# Side-chain requirements for a minibinder against a response regulator

The target, a two-component response regulator from Gammaproteobacteria, presents helices and loops on which nonpolar side chains lie among charged and polar ones. A binder must shield the nonpolar surface from water without burying charges that have no partner.

Target sequence: MPSAMTQLQNSILLIDDEPQIRKFLRISLNAQGYRVLEAGTGEEGLAQAALNRPDLVVLDLMLPGEDGLSICRQVRPQFDGPILMLTARTDDMDEVLGLEMGADDYVCKPVRPRVLLARIRALLRRSEAPEAGAPAADSKRLAFGRLVIDNAMREAWLDGTTIELTSAEFDLLWLLAANAGRILSREEIFNALRGIEYDGQDRSIDVRISRIRPKIGDDPMHPRLIKTVRSKGYLFVGEG

Starting minibinder, 74 residues: QKSYDEFDPEEMKEFLRLFEENADDFIEEVIKRSEEKIEKVSGSNREIMRFFLDMAKEGFPIEDVINIMKEDLQ

Co-folded model of the target and the binder:
Amino acid sequence: MPSAMTQLQNSILLIDDEPQIRKFLRISLNAQGYRVLEAGTGEEGLAQAALNRPDLVVLDLMLPGEDGLSICRQVRPQFDGPILMLTARTDDMDEVLGLEMGADDYVCKPVRPRVLLARIRALLRRSEAPEAGAPAADSKRLAFGRLVIDNAMREAWLDGTTIELTSAEFDLLWLLAANAGRILSREEIFNALRGIEYDGQDRSIDVRISRIRPKIGDDPMHPRLIKTVRSKGYLFVGEG
Amino acid sequence: QKSYDEFDPEEMKEFLRLFEENADDFIEEVIKRSEEKIEKVSGSNREIMRFFLDMAKEGFPIEDVINIMKEDLQ
């Protein structure tokens, strides 16, 4: 039944002013299993995002007559899902401003097919992650002595005091804690958190671990909760 | 007097033929000829051709790229 919309088919709203560009992107995304809604202007895009509530919005920054960053800011209050921006270049200022306006990620033009699809899949996976579901009494909250982590609330406490974690720090902490007792390699951690292949050079995980340890009361010099297992990865220790 | 880069179906059909003629062999030749073609094209046709060529270069099955281009032309 590929010609019919299914209940499980993700929908994407594509906001781009060029009809031929919208058409080929729609057909290409349709071939990947997505249902595509189209808007030729920012105004149409705002209306469709609110009315049709797509699973993801793709927004071209180069809309005539209106700043694409302004459109992103206006979409965000009416739309809780992920927003992916298409940008004409790697201008760091546009990227920073876009993220501050509520965009979740970006793709630089010329659009590379696997990069576009990887970004879309990663964004849709995050919005479907278990942390977005209703809290289950046992499966959404983990406790390790003084440390309590709640994935449904995306909060953690040490001795009842809220721990200030960035979203990235929380995701890593939860991943480790949910796999307590199992050594996770850097590749496994990277793949679970980013959804793309690990290149072996990214040190962001090591830095993130070092920032998490003091926040959860773990001694960086003699850790008891998150242990580095030399040449193998990281281990979250349950009580012990 | 048209100031727009109009979509030119005949240019896209020529691009499609390059893929069809070489679907079984000579992917590097398809890439080379496609790059040369793209250099002479502007506007939306160029962006579209670049995307399809990049699909082929990134390992998407050539038959799938051809089918997507055919649907785009209809």

All structures and outcomes here are computed rather than measured, and may not reflect real binding. Each variant mutates the current lead, initially the starting design, and is compared with it. Mutated positions always belong to the binder.

## 1. F to Y at position 51

F51 lies in helix 3 of the starting design, which has no reliable placement on the target. The Y51 variant is expected to show weaker binding than the current lead. It also lacks a reliable placement, so contacts cannot explain the cost of the added hydroxyl. F51 stays.

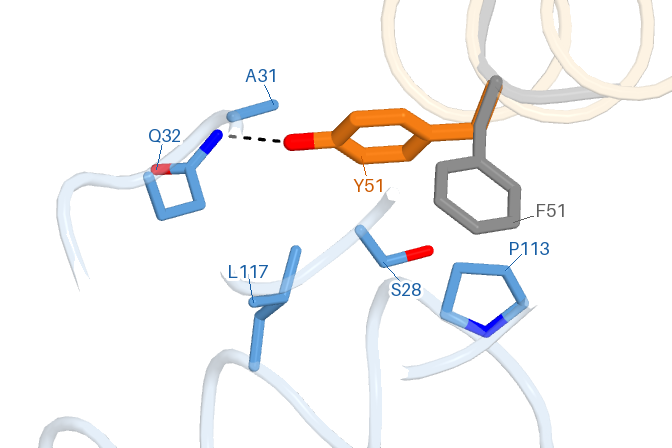
F to Y at position 51, with the old binder overlaid on the new pose, shows the old side chain in gray, the new in orange, and target S28, A31, Q32, P113 and L117 in blue. Each close-up shows one of several predicted models, with close polar atoms joined by dashes; the text counts only contacts that most of the models share.

## 2. E to H at position 58

E58, also in helix 3, has no assignable contacts in the starting design. Following its mutation to histidine, the complex is predicted to be less stable. The pose remains uncertain, leaving the cause unresolved, and E58 is retained.

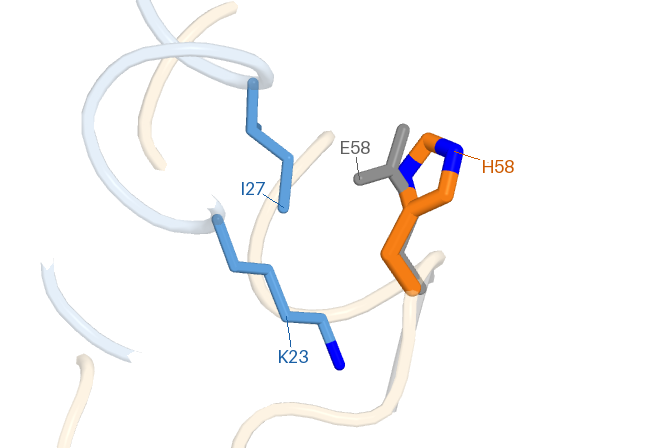
E to H at position 58, with the old binder overlaid on the new pose, appears with target K23 and I27.

## 3. D to Y at position 72

D72 is a short acidic residue in helix 4, likewise without defined partners. The Y72 variant is predicted to bind far more tightly and becomes the current lead.

A defined pose emerges, in which Y72 rests against target K23, F24 and I27 and forms a backbone hydrogen bond to K23. The ring probably covers nonpolar surface that suits a carboxylate poorly.

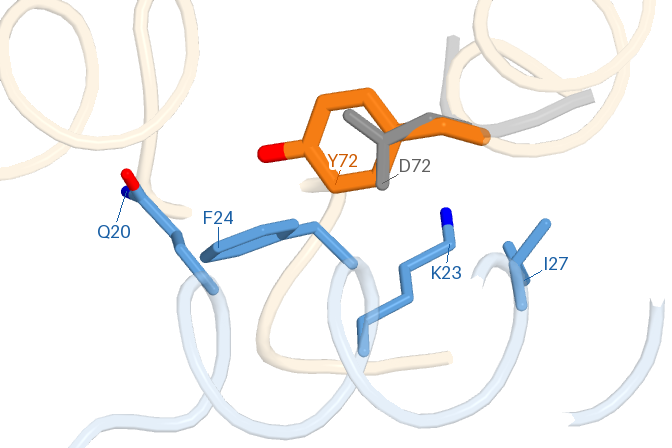
D to Y at position 72 is shown with target Q20, K23, F24 and I27.

## 4. F to L at position 51, I to V at position 68, Y to T at position 72

Binder F51 contacts target F24, V111 and P113. In helix 4, I68 meets target A31, and Y72 covers target K23, F24 and I27. Together, these mutations are expected to weaken binding greatly.

The model no longer places the binder reliably, and the variant is dropped. All three side chains shrink, which may leave gaps in the packing, but their effects cannot be separated.

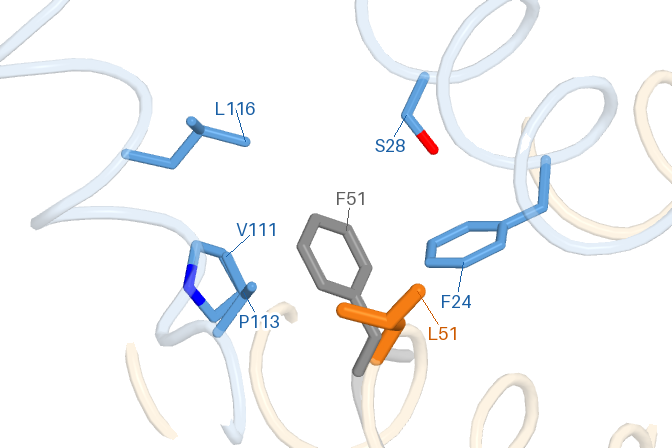
F to L at position 51, with the variant overlaid on the earlier pose, appears with target F24, S28, V111, P113 and L116.

## 5. E to N at position 47

E47 in helix 3 lies against target I21. The N47 variant is predicted to show much weaker binding than the current lead.

N47 makes no persistent contact, although binder F52 now reaches target F24. Either the shorter side chain or the missing charge could be responsible. E47 stays.

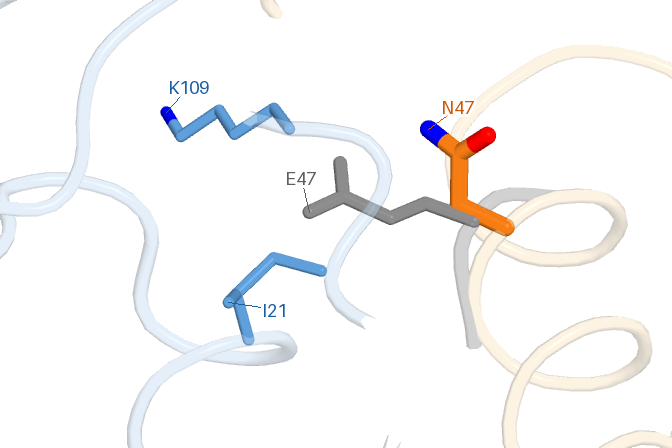
E to N at position 47 is shown with target I21 and K109.

## 6. F to I at position 52, M to L at position 55, G to L at position 59

In helix 3, F52 grazes target S28 and M55 contacts target P113, while G59 in the following loop has no regular partner. Following these mutations, the modelled complex is less stable, and none is kept.

I52 reaches target F24 and L55 still meets target P113, but binder E58 loses its packing against P113, and binder F60 leaves both P113 and target L117. Replacing the flexible glycine may distort the loop, though that change is not tested alone.

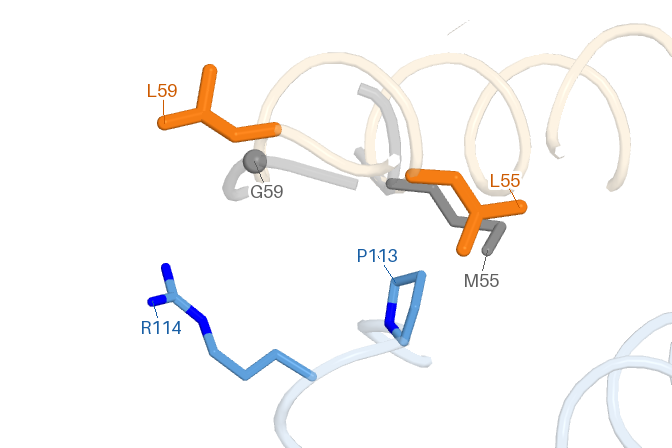
M to L at position 55 and G to L at position 59 appear with target P113 and R114.

## 7. S to R at position 44

S44 in helix 3 lightly brushes target E18, Q20 and I21. The R44 variant is predicted to bind far less tightly and is set aside. It has no dependable pose, plausibly because a long, charged side chain cannot fit so close to the target.

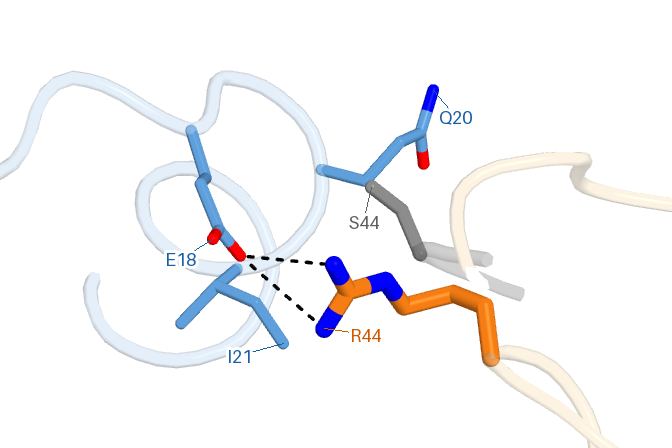
S to R at position 44 is shown with target E18, Q20 and I21.

## 8. S to A at position 44, F to L at position 52, D to E at position 64

Binder S44 skims target E18, Q20 and I21, F52 skims target S28, and D64 in helix 4 makes no lasting contact. In the prediction, these mutations strengthen binding greatly, and the variant becomes the current lead.

A44 settles against the residues that serine only brushed, L52 contacts target F24, and E64 hydrogen-bonds to target Q32. Binder F51 also gains target L116, and binder I68 gains target F24. Closer nonpolar packing and glutamate's longer reach may both contribute, but no single mutation can be credited.

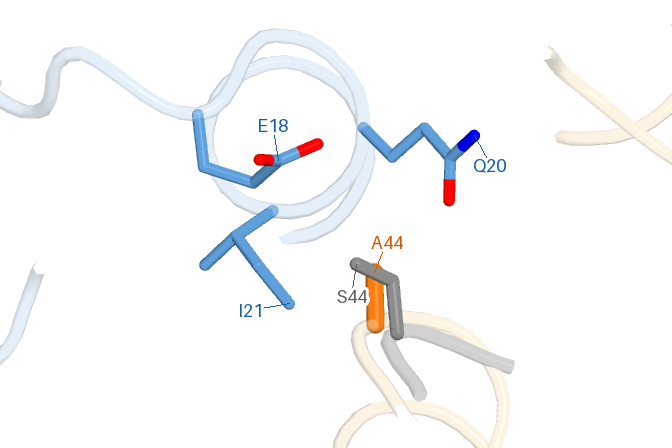
S to A at position 44 is shown with target E18, Q20 and I21.

## 9. F to L at position 51, G to S at position 59, F to Y at position 60

Binder F51 sits among target F24, V111, P113 and L116. In the binder's loop, G59 grazes target R114 and F60 covers target P113, R114 and L117. This variant is expected to show much weaker binding.

Its placement is uncertain, and it is discarded. Losing the ring at position 51, restricting the loop or burying a hydroxyl could each be the cause.

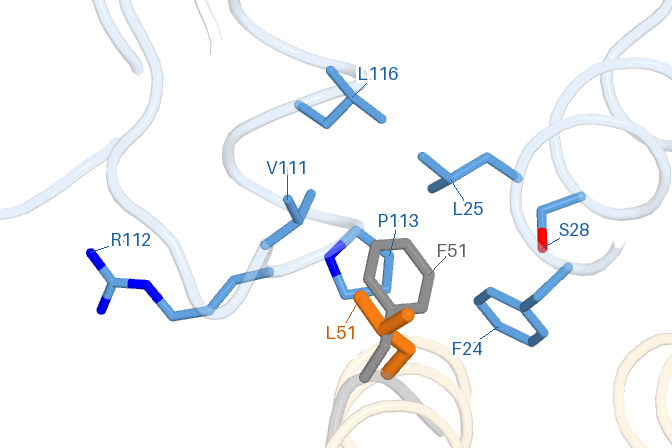
F to L at position 51 appears among target residues including F24, V111, P113 and L116.

## 10. Y to N at position 4, F to W at position 51, M to E at position 55

Binder loop residue Y4 brushes target E18 and Q20, F51 contacts target F24, V111, P113 and L116, and M55 rests on target P113. Following these mutations, the complex is computed to be far less stable.

No reliable pose remains, and the current lead stands. Tryptophan may be too bulky, or glutamate too polar beside the proline, but neither effect is isolated.

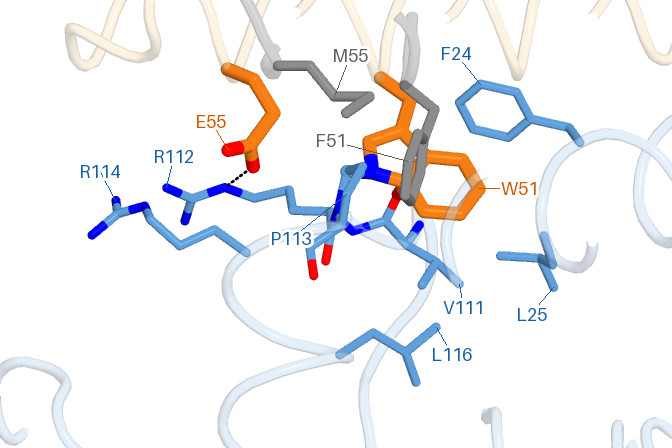
F to W at position 51 and M to E at position 55 appear among target residues including F24, V111, P113 and L116.

## 11. F to K at position 7, A to T at position 44, E to V at position 71

Binder loop residue F7 contacts target Q20, A44 meets target E18, Q20 and I21, and E71 in helix 4 touches target I27. The variant is predicted to bind about as tightly as the current lead, which is retained.

K7 loses steady contact, T44 keeps target Q20 and I21, and V71 keeps target I27. Unless opposing effects cancel, the F7 contact seems dispensable and position 44 accepts another compact residue.

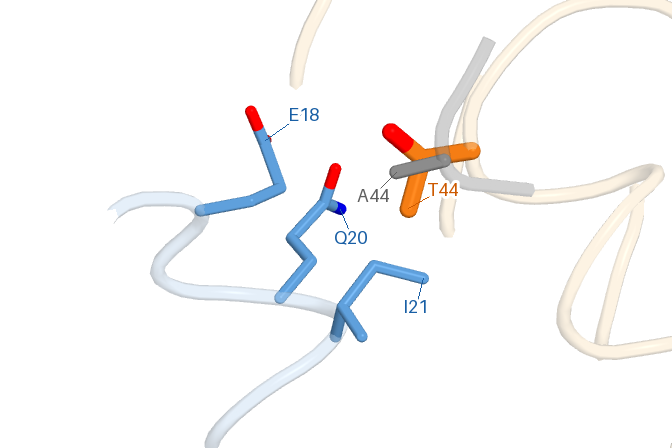
A to T at position 44 is shown with target E18, Q20 and I21.

## 12. E to K at position 71

Binder E71 lies against target I27. Reversing its charge is expected to leave binding essentially as is, so E71 stays.

K71 keeps the contact, although binder I68 loses its own with I27. Glutamate, valine and lysine all touch this target residue, suggesting that side-chain carbons matter more here than charge.

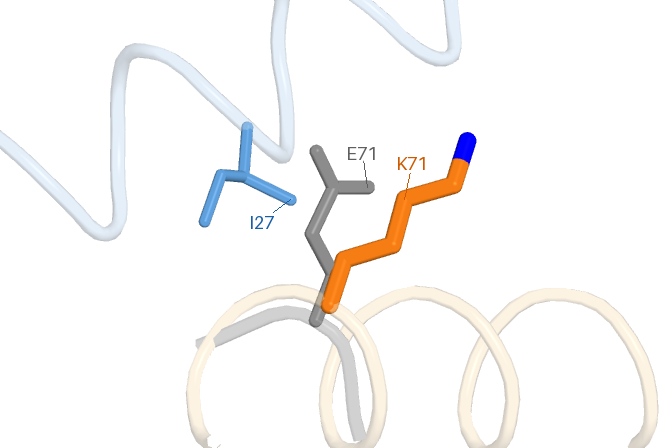
E to K at position 71 is shown with target I27.

## 13. E to D at position 47

Binder E47 contacts target I21. The D47 variant is predicted to show binding on par with the current lead and is not adopted.

D47 only grazes I21, and binder A44 loses target E18. Since aspartate is tolerated where the similarly sized asparagine is costly in an earlier lead, negative charge probably matters more than reach. No modelled salt bridge accounts for this preference.

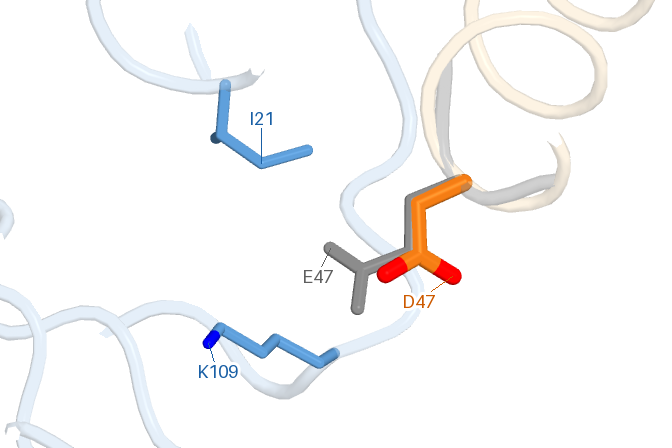
E to D at position 47 is shown with target I21 and K109.

## 14. Y to H at position 4

Binder Y4 makes marginal contact with target E18 and Q20. Following its mutation to histidine, the predicted complex is about equally stable. H4 has no consistent partner, suggesting that this loop position contributes little. Y4 stays.

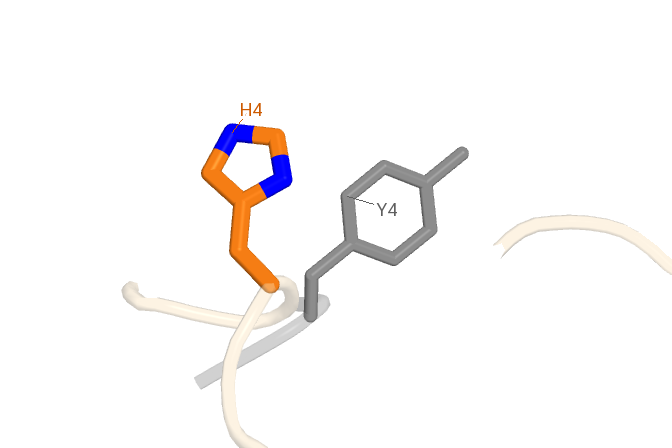
Y to H at position 4 is shown with no target residue near enough to draw.

## 15. N to Q at position 45

N45 in helix 3 just reaches target Q20. The Q45 variant is predicted to bind more tightly and becomes the current lead.

Q45 has no persistent target contact, so contacts do not explain the gain. Glutamine generally favors helices more than asparagine does, and may steady helix 3.

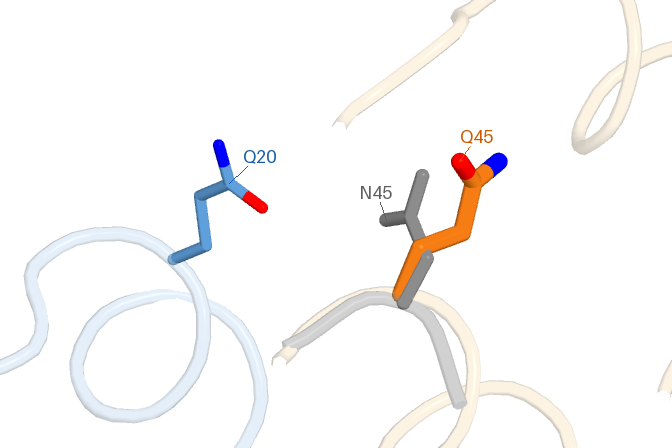
N to Q at position 45 is shown with target Q20.

## 16. Y to F at position 72

Binder Y72 covers target K23, F24 and I27, with a backbone hydrogen bond to K23. Removing its hydroxyl leaves computed binding about the same, and Y72 is retained.

F72 preserves these interactions and also touches target Q20. The ring therefore appears to be the useful part of the side chain.

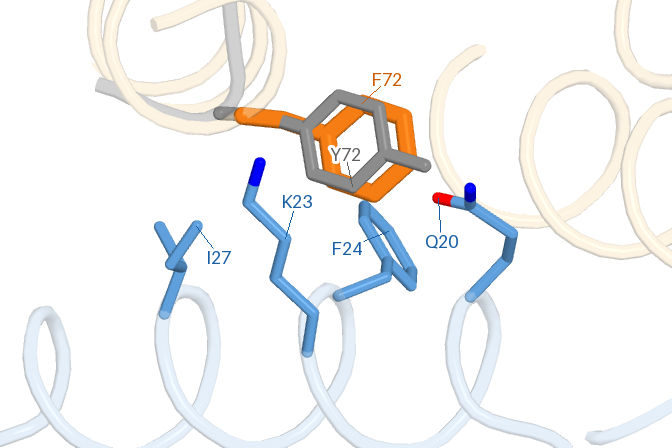
Y to F at position 72 is shown with target Q20, K23, F24 and I27.

## 17. E to L at position 58

Binder E58 forms a salt bridge with target R112, lies against target P113 and R114, and shares backbone-mediated hydrogen bonds with R114. The L58 variant is expected to show much weaker binding than the current lead.

It cannot be placed reliably, and E58 stays. Leucine can neither pair with arginine nor accept a side-chain hydrogen bond, which probably removes a polar anchor.

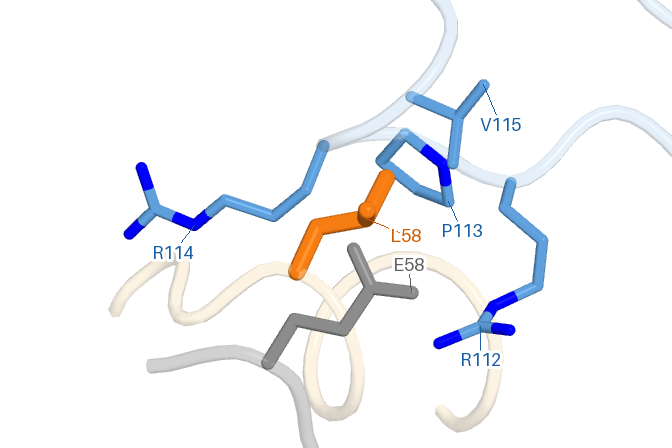
E to L at position 58, with the variant overlaid on the earlier pose, appears with target R112, P113, R114 and V115.

## What the predictions favor

Variant 15 ranks highest, with predicted binding far stronger than that of the starting design. It carries A44, Q45, L52, E64 and Y72, and its interface is modelled with confidence.

Final sequence: QKSYDEFDPEEMKEFLRLFEENADDFIEEVIKRSEEKIEKVSGAQREIMRFLLDMAKEGFPIEEVINIMKEYLQ

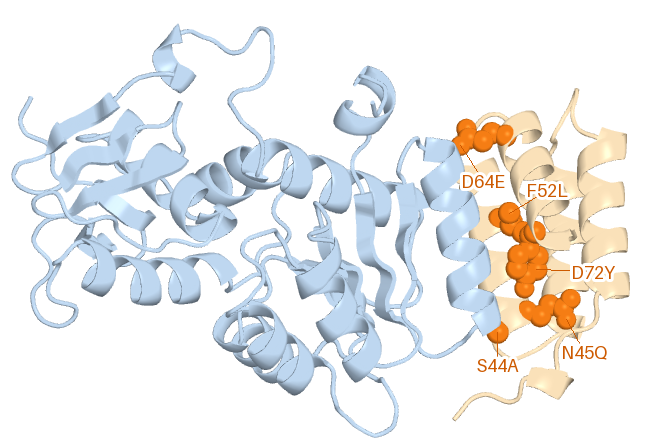
The final complex shows the target in pale blue, the binder in pale orange, and side chains that differ from the start as orange spheres.

The predictions favor a nonpolar face on binder helices 3 and 4, where I48, F51, L52, I68 and Y72 surround target F24. Position 72 is best served by an aromatic ring, either tyrosine or phenylalanine. Binder F51, M55 and F60 extend this face over target P113. Every variant replacing F51 ranks lower, although only tyrosine is tested alone.

Around this core, the predictions favor glutamate at position 58 to pair with target R112, an acidic residue at 47, a compact one at 44 and glutamine at 45. Glutamate at 64 reaches target Q32, though its separate contribution is unknown. Positions 4 and 71, and probably 7, are more permissive.

The predictions argue against a bulky, charged residue at 44, loss of the negative charge at 47 or 58, and a small polar residue at 72. They also suggest caution in the loop at 59 and 60, which changes only alongside other mutations, each time with a predicted loss of affinity.